Target, a CENP-V/GFA domain-containing protein from Alphaproteobacteria: MELNGGCLCGRIRFNVTSEPRVHYCHCDMCRRATGSAFAVLAWVPSPDLTWIDATPAYRRSSPIAQRGFCPACGSPLSLAYDVSPGEIALHVGTFDDPARLEPRYNYGSGQRLGWVCCGVDLPHRETEERW

Starting binder, an 84-residue minibinder: QKYSKEEIKELGYNNDIALEFENEKGETFFLFINMRKKEAKIVSEDGELLSEAKRKDKEKFDKAVLKMVEMLQKDLGATAVPHQ

Here is the predicted structure of the unmutated complex.
């Protein structure tokens, strides 16, 4: 499995070597981090993600979370939790072929905006479950 | 304070961060964080509230959250269950 992506301006590129686990996120943090009504996150093991040349800039979004972005164009790229260092999420919209990354469930459903119909037919999870 | 299964589900739905932790005995604990409200809880899978933080000041809240993570990892011997 090989999937590629990057930021809007092309300065930051990445490669992923495993099948991501994909979900909608309706939480307020994801909305603010992206400027969108919701996010779609693709989780992979950290060793399966390689930044090709330039690496993202990082900002803390909570005491336990960092979000990566392109400092040249502002594209949000990643989310990682300090307490779970073996995994990292990438925003589905940063992949070259995002149509391959269909979400399977929802996170943060209690915060979903009432006019957002995406994900309504998918299960909701209160926390991440093991595979 | 004891949360029902439905109340635990609502905490997961309504928080910004909802993470599961598990110790070597197989006991499950939930960490719920709402950054906007500056509220955080640790709840066992049986519904027992084990720790809670509510602060007005962001710096004090962030420190309280880090102490709560320390309790999970050191006192309860729990590690985060990763996303798949």
């Amino acid at each position: 499995m090989e999937l590629n992506g990057g930021c809007l301006c092309g300065r930051i590129r990445f490669n992923v070597t495993s099948e991501p686990r994909v979900h909608y996120c309706h939480c307020d943090m994801c909305r603010r981090a992206t400027g969108s009504a919701f996010a779609v996150l693709a989780w992979v093991p950290s060793p399966d993600l390689t930044w090709i040349d330039a690496t993202p800039a990082y900002r803390r979004s909570s005491p336990i979370a960092q979000r990566g972005f392109c400092p040249a164009c502002g594209s949000p790229l990643s989310l990682a939790y300090d307490v779970s260092p073996g995994e990292i999420a990438l925003h589905v919209g940063t992949f070259d072929d995002p149509a391959r990354l269909e979400p399977r469930y929802n996170y943060g459903s209690g915060q979903r905006l009432g006019w957002v119909c995406c994900g309504v037919d998918l299960p909701h999870r209160e926390t991440e479950e093991r595979w | 304070q004891k949360y029902s299964k439905e109340e635990i589900k609502e905490l997961g739905y309504n928080n910004d961060i909802a993470l599961e932790f598990e110790n070597e005995k197989g006991e499950t604990f939930f960490l719920f964080i709402n950054m906007r409200k500056k509220e955080a809880k640790i709840v066992s899978e049986d519904g027992e509230l084990l720790s809670e933080a509510k602060r007005k000041d962001k710096e004090k809240f962030d420190k309280a959250v880090l102490k709560m993570v320390e309790m999970l990892q050191k006192d309860l011997g729990a590690t985060a269950v990763p996303h798949q």

The site on the target included a nonpolar stretch (Pro63, Ile64, Tyr81, Val83), polar patches around Asp28, Glu87 and Ser109 to Gln111, and a charged tail from His124 to Trp131. All structures and binding effects here are predictions, not experimental findings. Every swap was made in the binder.

## Mutant 1

Swapping asparagine 14 to tyrosine, glutamate 20 to alanine, valine 65 to isoleucine and valine 81 to glutamine had a negative predicted effect. Gln81 only grazed target Arg130, where valine had packed, although Ala20 now reached it. Binder Ile17 and Ile33 both lost target Ile64, suggesting looser nonpolar packing.

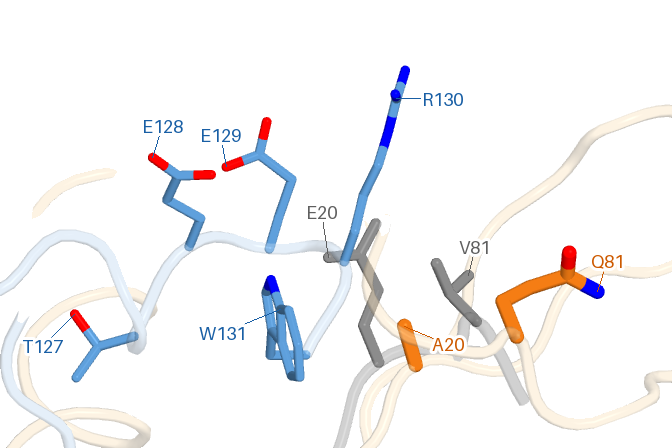
Glutamate 20 to alanine and valine 81 to glutamine near target Thr127 to Trp131, with old side chains gray, new ones orange and target residues blue. Dashes in these pictures mark polar contacts in a single prediction; a bond that most other predictions lack is treated as absent in the text.

## Mutant 2

Glutamate 20 to lysine, phenylalanine 21 to tyrosine, arginine 36 to alanine and valine 65 to leucine were strongly disfavored by the calculation. No reliable pose emerged. Alanine could not replace Arg36's salt bridge to target Asp28, and tyrosine added a hydroxyl to a ring that had met target Val83; either may have hurt.

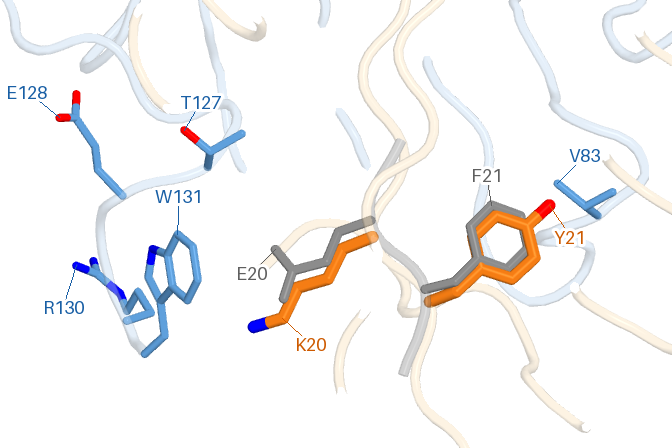
Glutamate 20 to lysine and phenylalanine 21 to tyrosine, with target Val83, Glu128 and Arg130.

## Mutant 3

For glycine 12 to methionine, leucine 31 to isoleucine, leucine 66 to asparagine and glutamine 84 to arginine, the predicted effect was negative. Met12 gained packing on target Trp131, and Arg84 traded target Arg21 for Tyr105 and Thr127. Polar Asn66 largely gave up leucine's contact with target Pro63, a plausible cost.

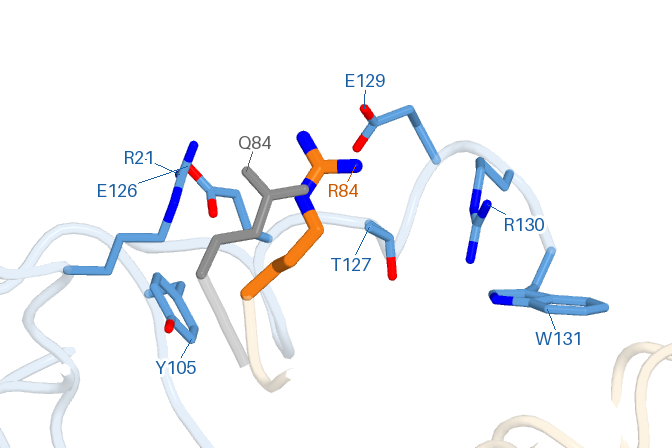
Glutamine 84 to arginine, with target Arg21, Tyr105 and Thr127.

## Mutant 4

Glutamate 22 to lysine and aspartate 62 to asparagine left the prediction essentially unchanged, so the starting binder remained the current lead. Position 22 lost its salt bridge to target Arg130, which seemed dispensable. Asn62 rested on target Pro63 as aspartate had.

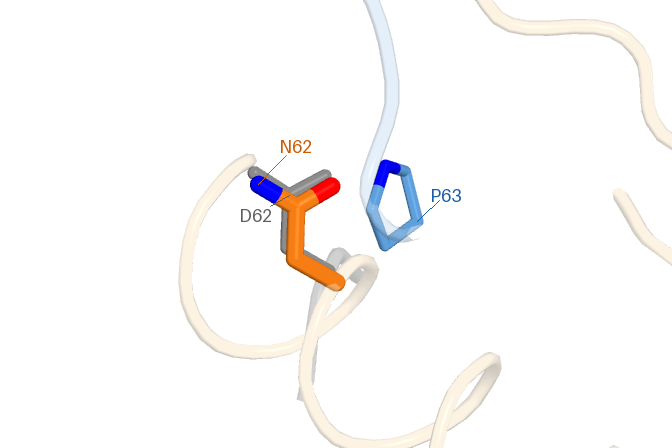
Aspartate 62 to asparagine beside target Pro63.

## Mutant 5

The calculation favored tyrosine 13 to glutamate, glutamate 22 to arginine, methionine 35 to glutamate and glutamate 45 to lysine, and this became the current lead. On the first helix, Glu13 kept the backbone hydrogen bond to target Gly110 and added one to Ser109. Glu35 exchanged packing on target Pro63 for a hydrogen bond to Ser62. Arg22 and Lys45 made no lasting contact, though their charge may have suited the tail's glutamates.

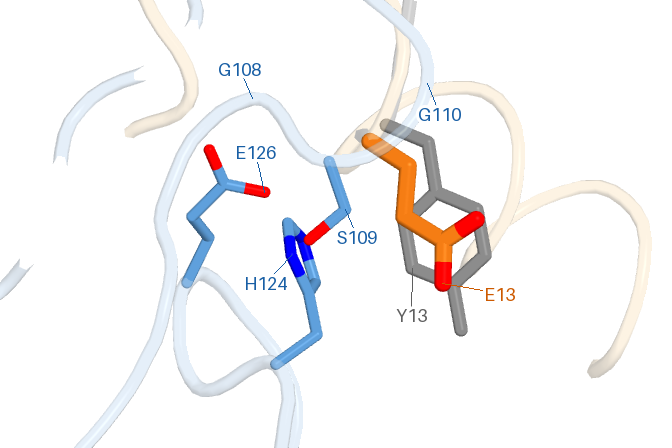
Tyrosine 13 to glutamate, with target Ser109, Gly110 and His124.

## Mutant 6

Phenylalanine 21 to tryptophan, phenylalanine 30 to alanine, leucine 31 to arginine and phenylalanine 32 to threonine had a strongly negative predicted effect. The model could not place the binder with confidence. Positions 30 to 32 had scarcely contacted the target, so stripping this strand of large nonpolar side chains may have disturbed the binder's own fold.

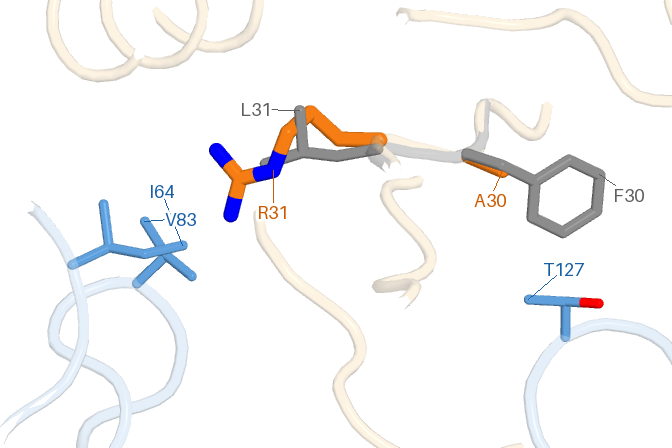
Phenylalanine 30 to alanine and leucine 31 to arginine, overlaid on the earlier pose with target Ile64, Val83 and Thr127.

## Mutant 7

With leucine 31 to phenylalanine, isoleucine 33 to glutamate, glutamate 35 to lysine and aspartate 62 to asparagine, the predicted effect was about neutral, and the current lead stayed. The swaps appeared to compensate: Phe31 took over target Ile64 from position 33, Glu33 took over the hydrogen bond to target Ser62, and Lys35 bonded to the backbone of target Ser61.

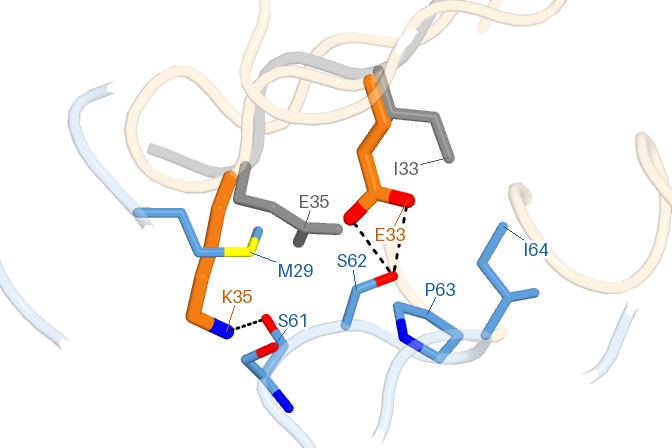
Glutamate 35 to lysine and isoleucine 33 to glutamate, with target Ser61, Ser62 and Ile64.

## Mutant 8

Lysine 5 to histidine, glutamate 13 to proline, isoleucine 17 to methionine and leucine 19 to isoleucine were heavily disfavored by the calculation. Met17 and Ile19 kept their nonpolar partners. Pro13 lost the backbone bond to target Ser109, consistent with proline lacking an amide hydrogen, and binder Glu35 lost its bond to target Ser62.

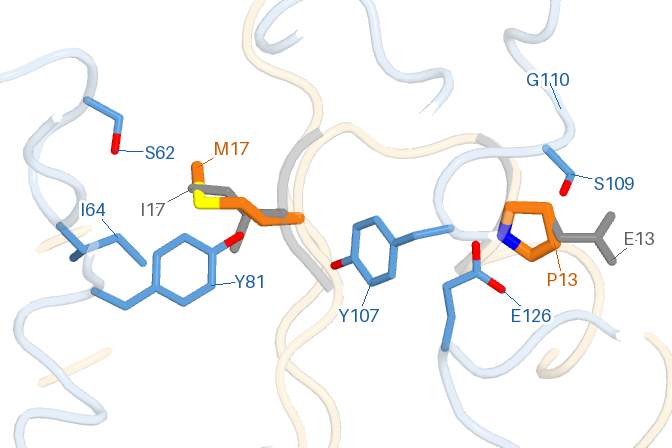
Glutamate 13 to proline and isoleucine 17 to methionine, with target Ile64, Tyr81, Ser109 and Gly110.

## Mutant 9

The predicted effect of asparagine 15 to serine and glutamate 20 to methionine was positive, making this the current lead. Ser15 formed a backbone hydrogen bond to target Gln111, which asparagine had only brushed in the preceding lead. Met20 gave up a salt bridge with target Arg130 to lie against Glu128 and Glu129, where an uncharged chain plausibly fitted better. Binder Glu13 also gained a hydrogen bond to target His124.

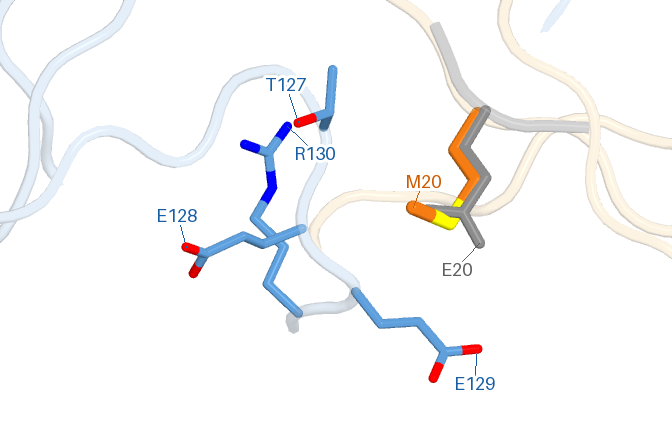
Glutamate 20 to methionine, with target Thr127 to Arg130.

## Mutant 10

Aspartate 16 to asparagine, phenylalanine 30 to tryptophan, arginine 36 to phenylalanine and alanine 80 to leucine gave a large negative predicted effect. Asn16 lost aspartate's hydrogen bonds to target Gln111 and the Asp28 backbone. Phe36 still packed there but could not form arginine's salt bridge, suggesting that this patch needed polar partners.

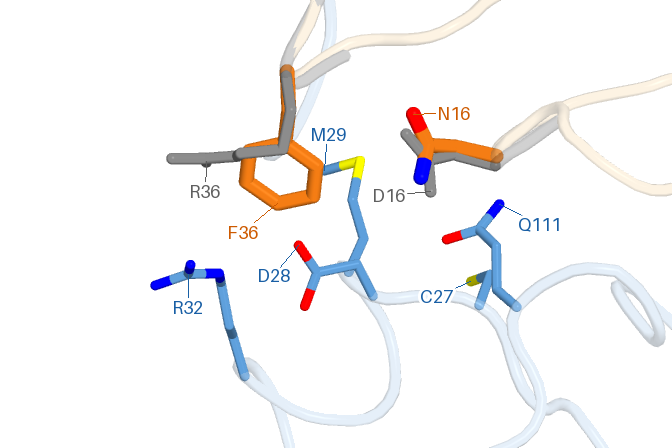
Aspartate 16 to asparagine and arginine 36 to phenylalanine, with target Asp28, Met29, Arg32 and Gln111.

## Mutant 11

The calculation strongly disfavored lysine 9 to leucine, glutamate 13 to lysine, phenylalanine 21 to tyrosine and phenylalanine 30 to isoleucine. Lys13 kept both backbone bonds but lost the hydrogen bond to target His124. Tyr21 and Ile30 retained their partners, so the contacts hardly explained a drop this large.

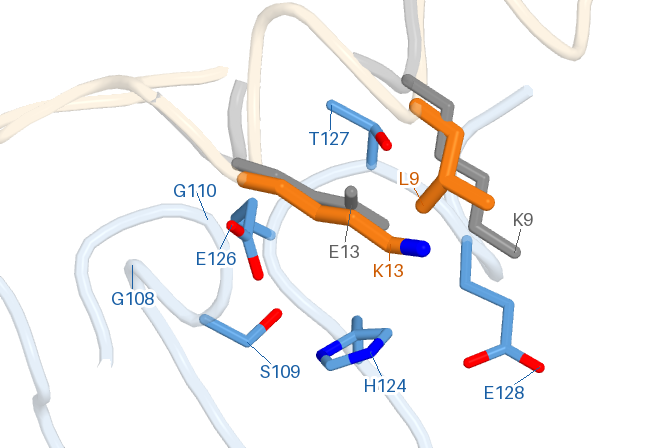
Glutamate 13 to lysine and lysine 9 to leucine, with target Ser109, Gly110, His124 and Glu126.

## Mutant 12

Asparagine 14 to threonine, valine 65 to threonine, valine 69 to isoleucine and histidine 83 to glutamine were disfavored by the calculation. Gln83 stayed against target Trp43 but lost histidine's side-chain hydrogen bonds to target Glu87 and Arg130. Polar Thr65 left target Pro63, and Ile69 shifted from target Val83 to Ile64.

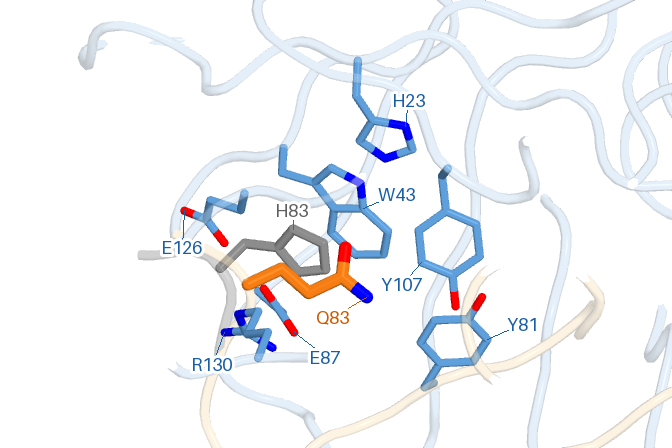
Histidine 83 to glutamine, with target Trp43, Glu87 and Arg130.

## Mutant 13

For aspartate 16 to tryptophan, phenylalanine 30 to asparagine, valine 69 to leucine and histidine 83 to tyrosine, the predicted effect was sharply negative. Trp16 packed on target Asp28 and Met29 without aspartate's hydrogen bonds, and Tyr83 likewise lost histidine's side-chain bonds. Bulk apparently could not replace them. Asn30 also drew back from target Thr127.

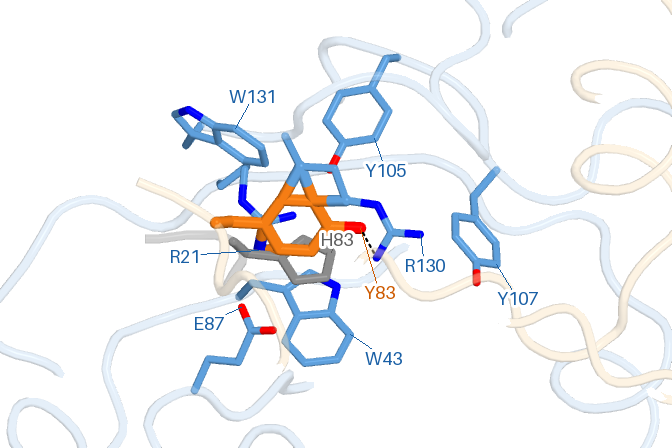
Histidine 83 to tyrosine, with target Trp43, Glu87 and Arg130.

## Mutant 14

Glutamate 10 to serine, lysine 38 to arginine, isoleucine 42 to valine and serine 44 to alanine had a positive predicted effect and became the current lead. None of these positions, in the first helix and third strand, steadily touched the target before or after. Binder His83 gained packing on target Tyr107, but any benefit was probably indirect.

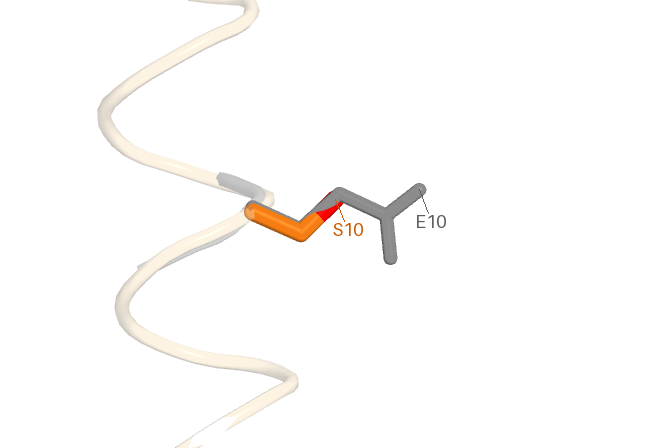
Glutamate 10 to serine, with no target residue close enough to show.

## Mutant 15

Lysine 9 to threonine and valine 81 to alanine were disfavored by the calculation. Lys9 had formed a salt bridge with target Glu128; Thr9 instead hydrogen-bonded to target Arg125. Position 81 remained marginal to the interface, making the lost charge pair the likelier cause.

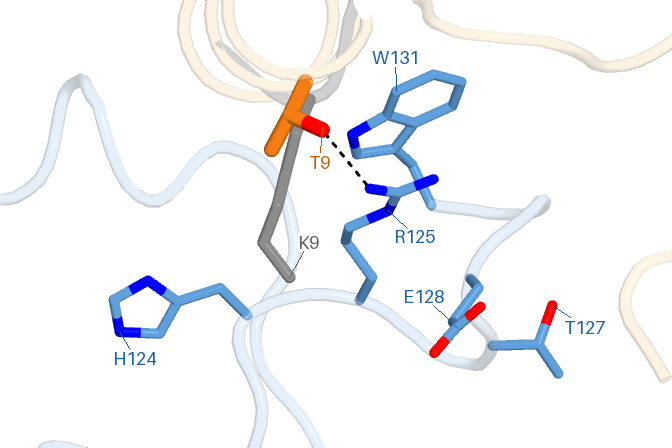
Lysine 9 to threonine, with target Arg125 and Glu128.

## Mutant 16

The predicted effect was negative for serine 15 to asparagine, arginine 22 to lysine, glutamate 39 to valine and aspartate 62 to asparagine. Asn15 kept the backbone bond to target Gln111, but binder Asn14 lost its own. Lys22 failed to hold the salt bridge that arginine had by then formed with target Glu129, possibly for lack of reach.

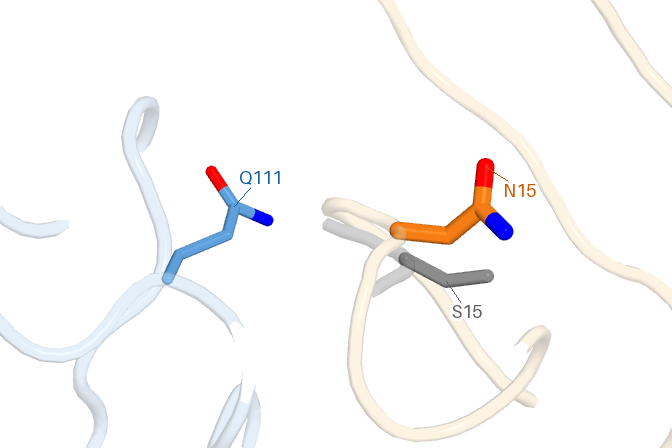
Serine 15 to asparagine beside target Gln111.

## What the target wants

Mutant 14, which also carried the swaps of mutants 5 and 9, was the best design, with a confidently modelled interface and a prediction far better than the start's.

Final binder: QKYSKEEIKSLGENSDIALMFRNEKGETFFLFINERKREAKVVAKDGELLSEAKRKDKEKFDKAVLKMVEMLQKDLGATAVPHQ

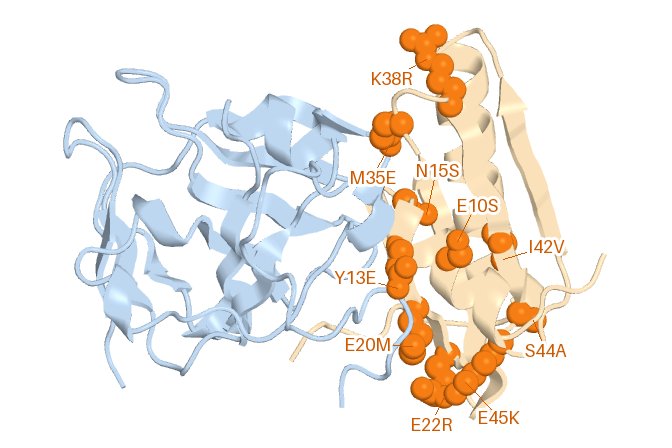
The final complex, with the target pale blue, the binder pale orange and side chains differing from the start as orange spheres.

Swaps always came in groups, so single-position preferences remain inferences. The predictions favored a hydrogen-bonding run from binder Glu13 through Ser15 to Asp16, meeting target Ser109 to Gln111, His124 and the Asp28 backbone. They favored nonpolar side chains at binder positions 17, 19, 21, 65, 66 and 69 against target Pro63, Ile64, Tyr81 and Val83. Along the target's tail, the best model used positive Lys9, Arg22 and Lys45 and uncharged Met20 against Glu128 and Glu129. Binder Arg36 paired with target Asp28, and binder His83 combined packing on target Trp43 with hydrogen bonding to Glu87.

The predictions argued against proline or lysine at binder position 13, polar residues at 65 and 66, and replacing Asp16, Arg36 or His83 with side chains that lose their polar bonds. Every mutant that altered binder Phe21 or Phe30 was strongly disfavored, so the calculations favored keeping both rings.